Scientist: The target is a DUF1905 domain-containing protein from Alphaproteobacteria: MTDLTLEFTAVLWASAGPGAWYFLTLPADSAAQIRFFRQRHPGFGTLRVTATLGGSRWATSLFPDKASGSFFLPVKADVRRREGLHPGIEATVSLTLSL

The starting antibody Fv, numbered sequentially along each chain, is: VH: QVQLVQSGAEVKKPGSSVKVSCKASGYIFSSLAIHWVRQAPGQGLEWIGYITISKGKAEYNQKFKDKATITADESTNTAYMELSSLRSEDTAVYYCARLIQRNDYWGQGTLVTVSS VL: DIQMTQSPSTLSASVGDRVTITCSASSSEGVNHWYQQKPGKAPKLLIYTTSKLASGVPARFSGSGSGTEFTLTISSLQPDDFATYYCHQYYSNPFTFGQGTKVEVK

Computed backbone of the complex, before any changes:
């Protein structure tokens, strides 16, 4: 077990307030797979991933959401511009998690 | 595989309201966003707004903020759009759609005719 | 609001012709998307993010442009290509369409 690869589709959304963050929320089944990996790695708070979305590939970290038990994937501005993304648009993402 | 099926055509009098439904069926991995677009006869396309079904909060084109009310029922994966105070210029085909980056899915359209 | 203005509104063409449709955005921040619509049918995504082909779209379709000026090209028109074409942006609310370009038989 050196890599976890998963794929999901989610709706882009923006956080409230100035300096908004833009996120895709992992669906429940994807979040469960990550929580299973988390039990094997004490102290998990963020998790480095390589994301592939359309023609874009970049490294980032998942943000855990304690309220839902899920994770938010941040989608940076240059990826949003290249891929034509806006809140309300769905995107399909492949994530690779390496430990 | 993912289909959007809309309610049937409606004929309404001026001043009345209408509620159009859009049911998503097939395999859905995550939250679902349903957009609404209208097309008057012989005219172009006009975006109305969208709702993320799981969140239940709609975003609107400001032009339609007092005309359209978009709601959702997550248990049935169905979005609704209610048009109020109908006028003859509201006569159009109303589409629902999923806008996915590399692909999209559209309902078959619902003709709403407003006439006396 | 970003206004999307297409040219021409109508063009007459024959099978085999090279067809070019232009779209002008009122703001330089948009990428452009192109839709095809046939009578009585819902629109279908053709080009996304200015130049990328949507799934299943034939290679005779291409898109280009930057800033405020965008172009859809059909390199050799086929019978299936007689339709109305719309440019579209969803960079900024309200998401707006061009007024449409009808490509009809000459």
């Amino acid at each position: 077990m050196t890599d976890l690869t998963l794929e999901f589709t989610a709706v882009l959304w923006a956080s409230a307030g100035p300096g908004a963050w833009y996120f895709l929320t992992l669906p429940a089944d994807s979040a469960a797979q990550i929580r299973f990996f988390r039990q094997r790695h004490p102290g998990f708070g963020t998790l480095r991933v390589t994301a592939t979305l359309g023609g874009s590939r970049w490294a980032t970290s998942l943000f855990p959401d304690k309220a839902s038990g899920s994770f938010f994937l941040p989608v940076k501005a240059d990826v949003r511009r290249r891929e034509g993304l806006h809140p309300g648009i769905e995107a399909t993402v492949s994530l690779t998690l390496s430990l | 595989q993912v289909q959007l099926v809309q309610s049937g055509a409606e004929v309404k009098k001026p001043g009345s309201s209408v509620k159009v439904s859009c049911k998503a069926s097939g395999y859905i991995f995550s939250s679902l966003a349903i957009h609404w677009v209208r097309q008057a006869p012989g005219q172009g396309l006009e975006w109305i707004g969208y709702i993320t079904i799981s969140k239940g909060k709609a975003e609107y084109n400001q032009k339609f903020k007092d005309k359209a009310t978009i709601t959702a029922d997550e248990s049935t994966n169905t979005a609704y759009m209610e048009l109020s105070s109908l006028r003859s210029e509201d006569t159009a085909v109303y589409y629902c759609a999923r806008l996915i980056q590399r692909n999209d899915y559209w309902g078959q359209g619902t003709l709403v005719t407003v006439s006396s | 609001d970003i206004q999307m203005t297409q040219s021409p509104s109508t063009l007459s063409a024959s099978v085999g012709d090279r067809v070019t449709i232009t779209c002008s955005a009122s703001s330089s921040e948009g990428v452009n998307h192109w839709y095809q619509q046939k009578p009585g049918k819902a629109p279908k995504l053709l080009i996304y993010t200015t130049s990328k082909l949507a799934s299943g779209v034939p290679a005779r379709f291409s898109g280009s442009g930057s800033g405020t000026e965008f172009t859809l090209t059909i390199s050799s028109l086929q019978p299936d290509d007689f339709a109305t074409y719309y440019c579209h942006q969803y960079y900024s609310n309200p998401f707006t369409f061009g007024q449409g370009t009808k490509v009809e038989v000459k």

Colleague: All structures here are predicted, and every verdict on binding is computed from them rather than measured.

Scientist: What does VH Q101Y with VL Y90H do?

Colleague: The pair is predicted to impair binding. In CDR-H3, Tyr101 reaches target Leu53 and Gly54 but loses glutamine's hydrogen bond to the Glu83 backbone. VL His90 stays against target Ile89 and adds a bond to the Gly84 backbone. Elsewhere, VL Lys52 loses its salt bridge to Glu83 and VH Ser30 its bond to Thr9, perhaps outweighing the gains. The start remains the running best.

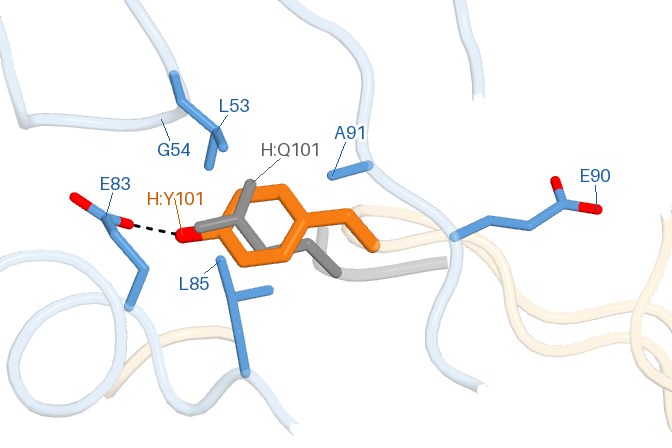
VH Q101Y near target Leu53, Glu83 and Leu85, with old side chains gray, new ones orange and target residues blue. Only one of the repeated predictions is pictured each time, with dashes for its possible hydrogen bonds; only those that persist from model to model count as bonds in the text.

Scientist: And VH F29L/Y50P?

Colleague: Predicted affinity is far lower, with no reliable docking. Phe29 only grazes target Pro27, but Tyr50 in CDR-H2 rests on Pro87 and Gly88. Proline removes that aromatic surface and may distort the strand, though either change could be responsible.

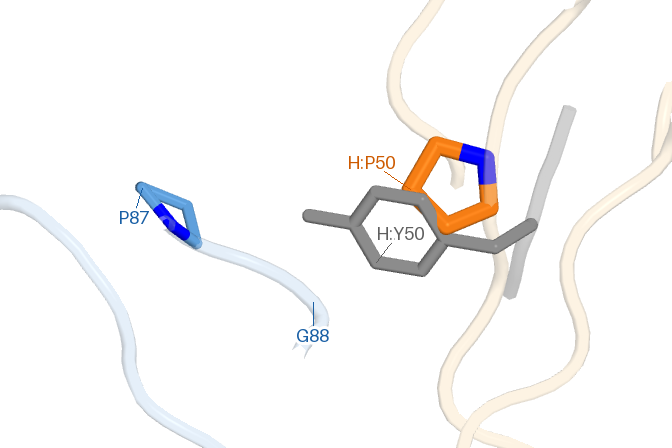
VH Y50P beside target Pro87 and Gly88.

Scientist: What about VH S54Q/K55I, in CDR-H2?

Colleague: That scores above the start and becomes the running best. Neither new residue holds a steady contact, and the old Lys55 only brushes target Trp13. The gains lie elsewhere: VH Ser31 meets Val11 and hydrogen-bonds to its backbone, while VH His35 settles against Gly88. The effect looks indirect.

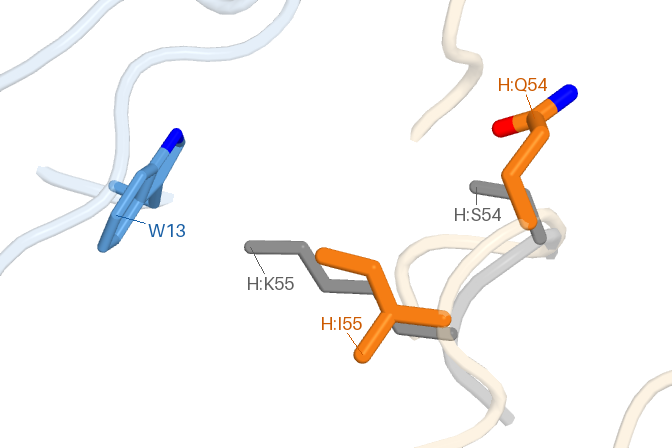
VH S54Q/K55I with target Trp13.

Scientist: How does VH L99A with VL T49R fare?

Colleague: It is predicted to diminish binding sharply, leaving no trustworthy complex. VH Leu99 lies against target Ile89 and pairs backbones with Glu90, while VL Thr49 touches Glu83. Alanine offers less hydrophobic surface, and arginine may be too bulky despite its attractive charge.

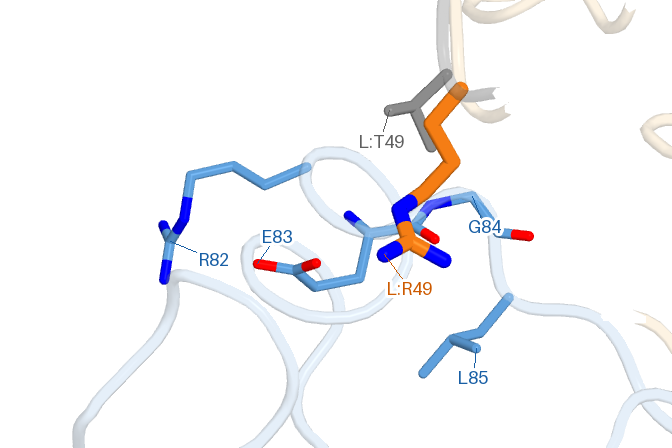
VL T49R overlaid on the running best's pose, near target Arg82, Glu83 and Gly84.

Scientist: What happens with VH T52K/Q101L?

Colleague: It scores far below the running best, and its placement is uncertain. Leucine cannot make Gln101's side-chain hydrogen bonds to target Glu83. Lysine puts a long, charged chain where Thr52 skims the hydrophobic Val11. I can't separate their effects.

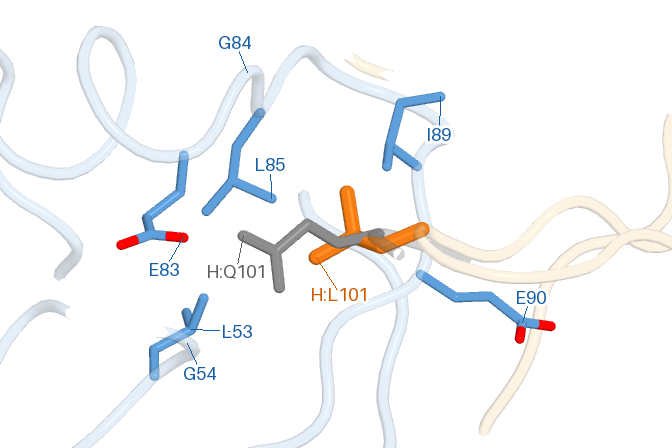
VH Q101L among target Glu83, Leu85 and Glu90.

Scientist: And VH S31N/I100G?

Colleague: Predicted affinity is higher, so both changes join the running best. Curiously, both loosen their own contacts: Asn31 gives up serine's bond to target Val11, and Gly100 barely reaches Glu90, where isoleucine rests. Some neighbouring contacts go too, including VH Leu99 with Ile89. But VH Leu32 now meets Ala10 and Glu90, and VH Arg102 meets Thr92. Removing bulk may let the loops settle differently.

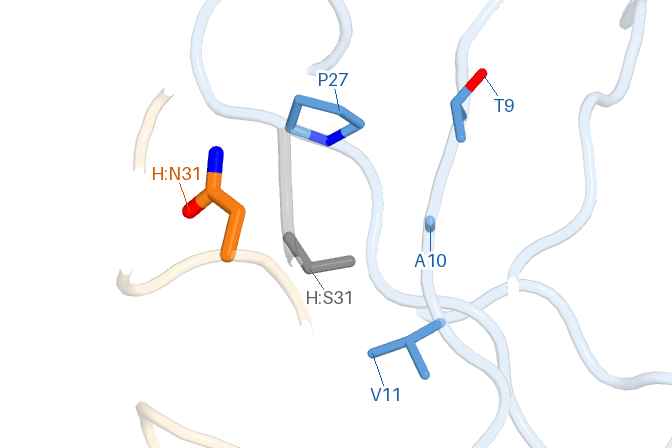
VH S31N near target Thr9, Val11 and Pro27.

Scientist: What comes of VH L32I/L99W?

Colleague: These changes are predicted to impair binding. Trp99 gains contact with target Ile89 and keeps the backbone bond to Glu90, but Ile32 lets go of Ala10 and Glu90. VH Gln101 and VL Thr49 also lose bonds to the Glu83 backbone. Isoleucine branches closer to the backbone than leucine, which may spoil the fit.

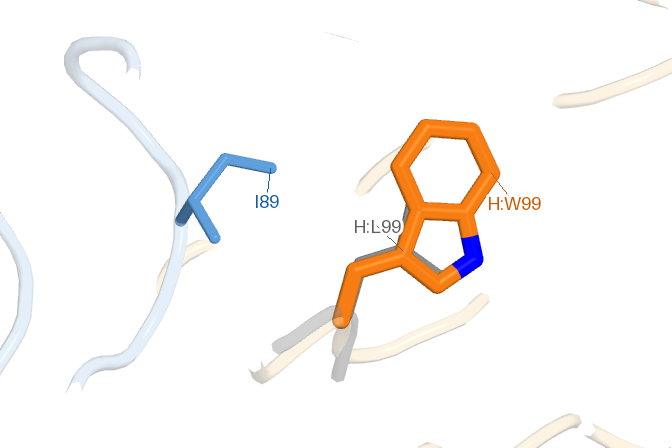
VH L99W beside target Ile89.

Scientist: How about VH Y50I/R98K?

Colleague: Predicted affinity is much lower, and the antibody docks differently. Ile50 lands on target Phe36, abandoning tyrosine's contacts with Pro87 and Gly88. Lys98 makes no lasting contact, whereas arginine forms a salt bridge with Glu90. Keeping the positive charge is not enough in this pair.

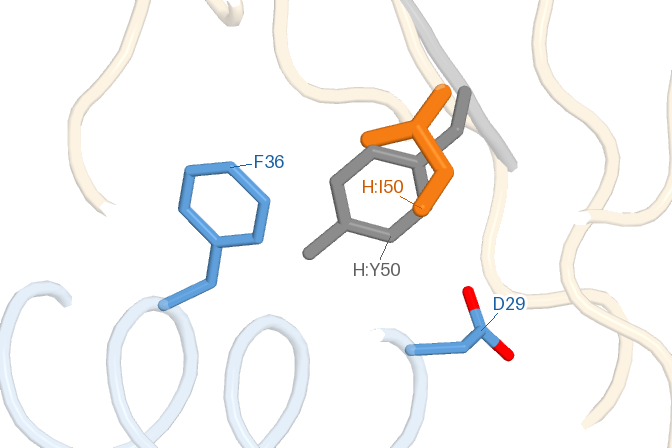
VH Y50I with target Asp29 and Phe36, the two binders superimposed.

Scientist: What do VL V31K/F95S do?

Colleague: They score about level with the running best, which stays. In CDR-L1, Lys31 reaches target Arg82 and Gly84, which valine only grazes. In CDR-L3, Ser95 loses phenylalanine's contact with His86, though VL Tyr90 picks that residue up. VH Gln101 also loses bonds to the Glu83 and Glu90 backbones. Gains and losses may cancel.

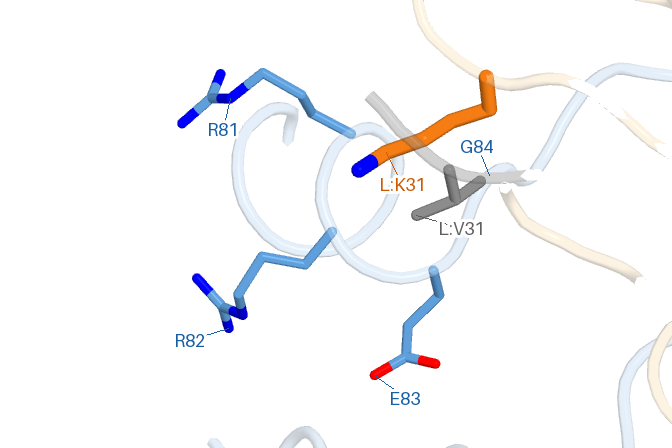
VL V31K near target Arg81, Arg82 and Gly84.

Scientist: And VH H35N with VL Y91F?

Colleague: That scores below the running best. Asn35 preserves the hydrogen bond to the target's Gly88 backbone but lacks the ring's snug contact. Phe91 engages His86 more closely than tyrosine, yet VH Gln101 loses its backbone bond to Glu90 and VH Arg102 leaves Thr92. Those losses may count for more.

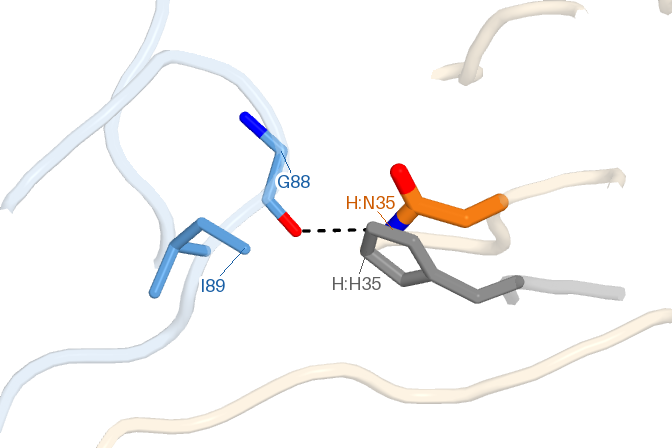
VH H35N beside target Gly88 and Ile89.

Scientist: Where does VH N31D/G100S land?

Colleague: Predicted affinity is essentially unchanged, so neither is kept. Asp31, like asparagine, just skims target Val11 and Pro27. Ser100 touches Glu90, and VH Leu32 adds Val11. The interface seems to tolerate a charge at the loosely engaged position 31 and a small side chain at 100.

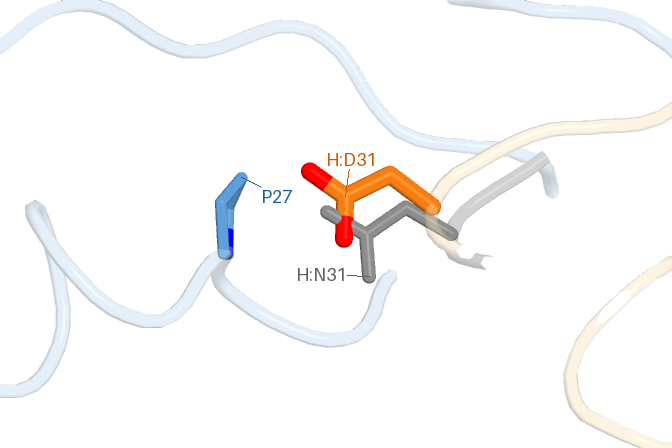
VH N31D near target Pro27.

Scientist: What about VH G100D with VL Y90A?

Colleague: The pair is predicted to impair binding severely, and no dependable pose emerges. Aspartate would put a negative charge near target Glu90, while alanine removes the ring lying against Gly84 and Ile89. Repulsion and lost packing are both plausible causes.

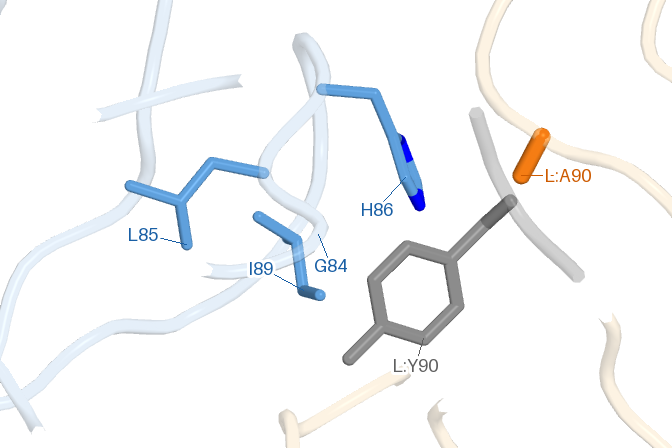
VL Y90A near target Gly84, His86 and Ile89.

Scientist: And VH L32R with VL Y90T?

Colleague: It scores far below the running best. Arg32 bonds to the target's Thr9 backbone and touches Glu90, but forms no salt bridge and leaves Ala10. Thr90 touches His86 instead of Gly84 and Ile89. VH Tyr50 and VL Thr49 also lose hydrogen bonds, suggesting a disturbance across the interface.

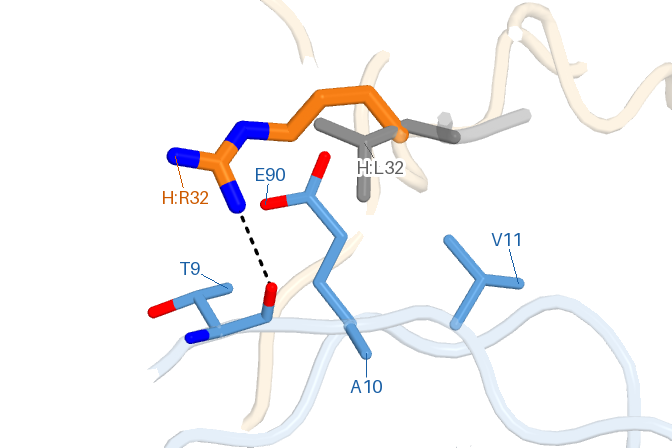
VH L32R among target Thr9, Ala10 and Glu90.

Scientist: How do VH R98Y and VL Y90F fare together?

Colleague: Predicted affinity is far lower, without a credible docking. Tyrosine cannot replace Arg98's salt bridge to target Glu90. Phe90 retains a ring for Ile89 and lacks only the hydroxyl, so I suspect the lost charge more, though neither change is isolated.

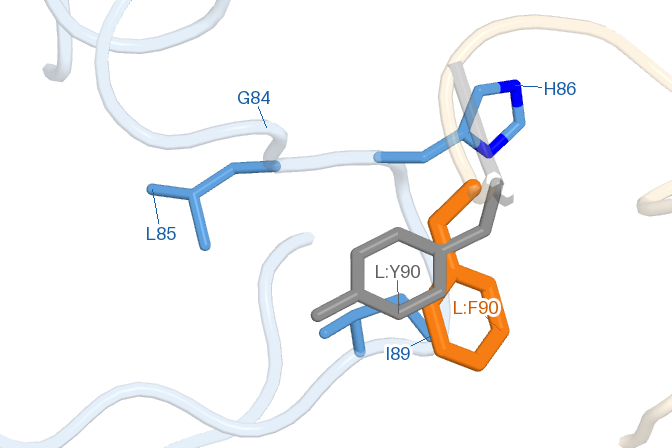
VL Y90F overlaid on the running best's pose, near target Gly84 and Ile89.

Scientist: What does VH Q101I/N103R do?

Colleague: It is predicted to boost binding and becomes the running best. Ile101 gives up the hydrogen bond to the target's Glu83 backbone but keeps the Leu85 contact and the backbone bond to Glu90. Arg103, like asparagine, has no steady partner. VH Leu32 gains Val11 and VL Phe95 gains Ile89, while VH Arg102 leaves Thr92. Isoleucine may suit the hydrophobic Leu85, but leucine here scores poorly alongside T52K, so hydrophobicity alone is no guarantee.

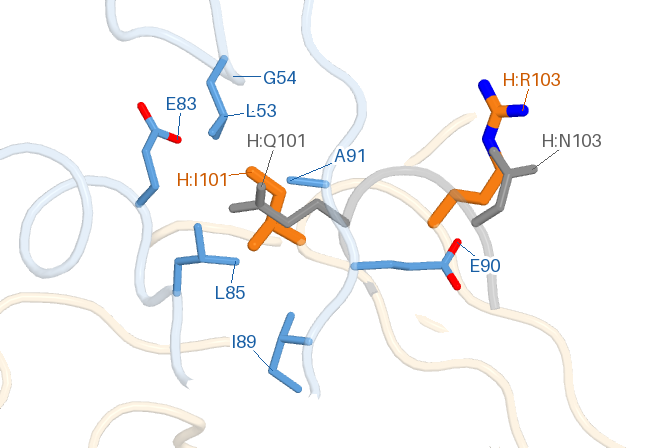
VH Q101I/N103R with target Glu83, Leu85 and Glu90.

Scientist: And VH L32Y with VL P94G?

Colleague: That is predicted to diminish binding greatly. Tyr32 retains target Thr9, Val11 and Glu90 but misses Ala10. VL position 94 has no steady contact either way, though glycine could loosen CDR-L3. VL Ser92 gains a bond to His86, while VL Phe95 leaves it and VH Arg98 sits less closely against Glu90. These modest shifts don't fully explain the drop.

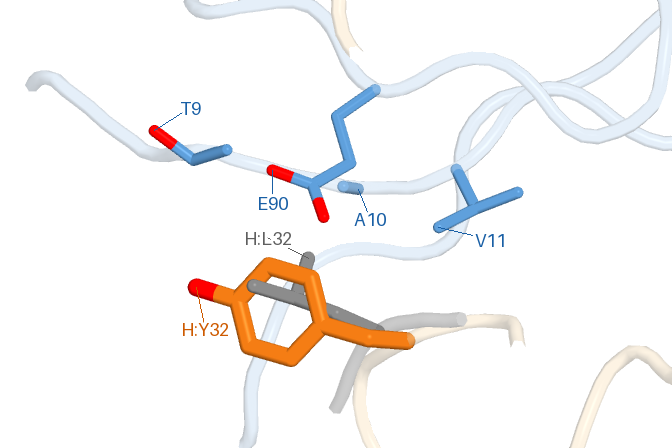
VH L32Y among target Thr9, Ala10, Val11 and Glu90.

Scientist: What about VL Y90D/F95L?

Colleague: It scores far below the running best. Asp90 still touches target Ile89, but sets a charge against a hydrophobic side chain, and Leu95 loses both His86 and Ile89. New hydrogen bonds from VH Asn31 to Val11 and Thr25 apparently cannot make up for the missing rings.

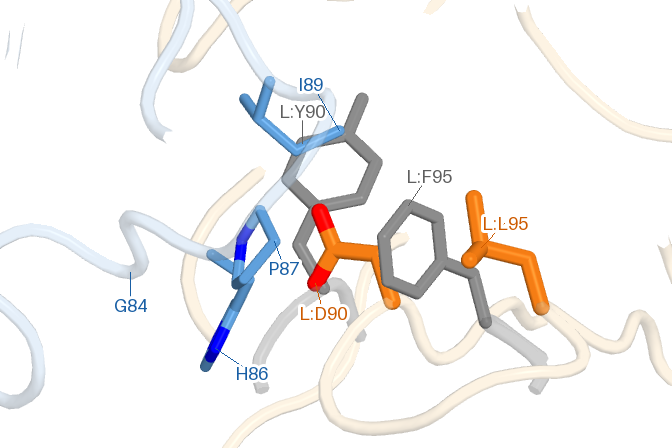
VL Y90D/F95L near target His86, Pro87 and Ile89.

Scientist: Which design comes out best overall?

Colleague: The one with VH S31N/S54Q/K55I/I100G/Q101I/N103R and the original VL. Its interface is confidently modelled, and its predicted affinity is far higher than the start's: VH: QVQLVQSGAEVKKPGSSVKVSCKASGYIFSNLAIHWVRQAPGQGLEWIGYITIQIGKAEYNQKFKDKATITADESTNTAYMELSSLRSEDTAVYYCARLGIRRDYWGQGTLVTVSS VL: DIQMTQSPSTLSASVGDRVTITCSASSSEGVNHWYQQKPGKAPKLLIYTTSKLASGVPARFSGSGSGTEFTLTISSLQPDDFATYYCHQYYSNPFTFGQGTKVEVK

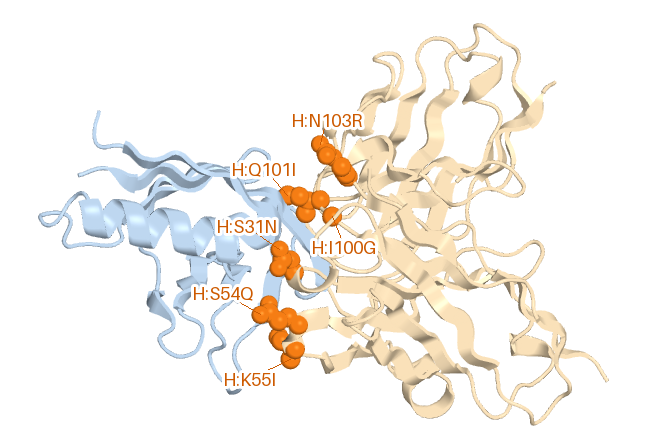
The final complex, with the target pale blue, the binder pale orange and side chains that differ from the start as orange spheres.

Scientist: So what does this target want from a binder?

Colleague: The predictions favor a close fit along its stretch from Glu83 to Glu90, and against Thr9 to Val11. Target Glu90 takes a salt bridge from VH Arg98 and backbone bonds from VH Leu99 and Ile101, whose hydrophobic side chain also meets Leu85. Rings cover the stretch between: VH Tyr50 at Pro87 and Gly88, VH His35 at Gly88, VL Tyr90 at Ile89, and VL Phe95 at His86 and Ile89, though that last ring is dispensable alongside V31K. VH Leu32 and Ala33 supply compact nonpolar surface near Val11, and a small, uncharged residue suits VH position 100.

The predictions argue against replacing VH Leu32, Tyr50, Arg98 or VL Tyr90, even with similar residues, and against acidic side chains facing target Ile89 or Glu90. Since every round pairs its changes, these preferences for individual positions remain inferences.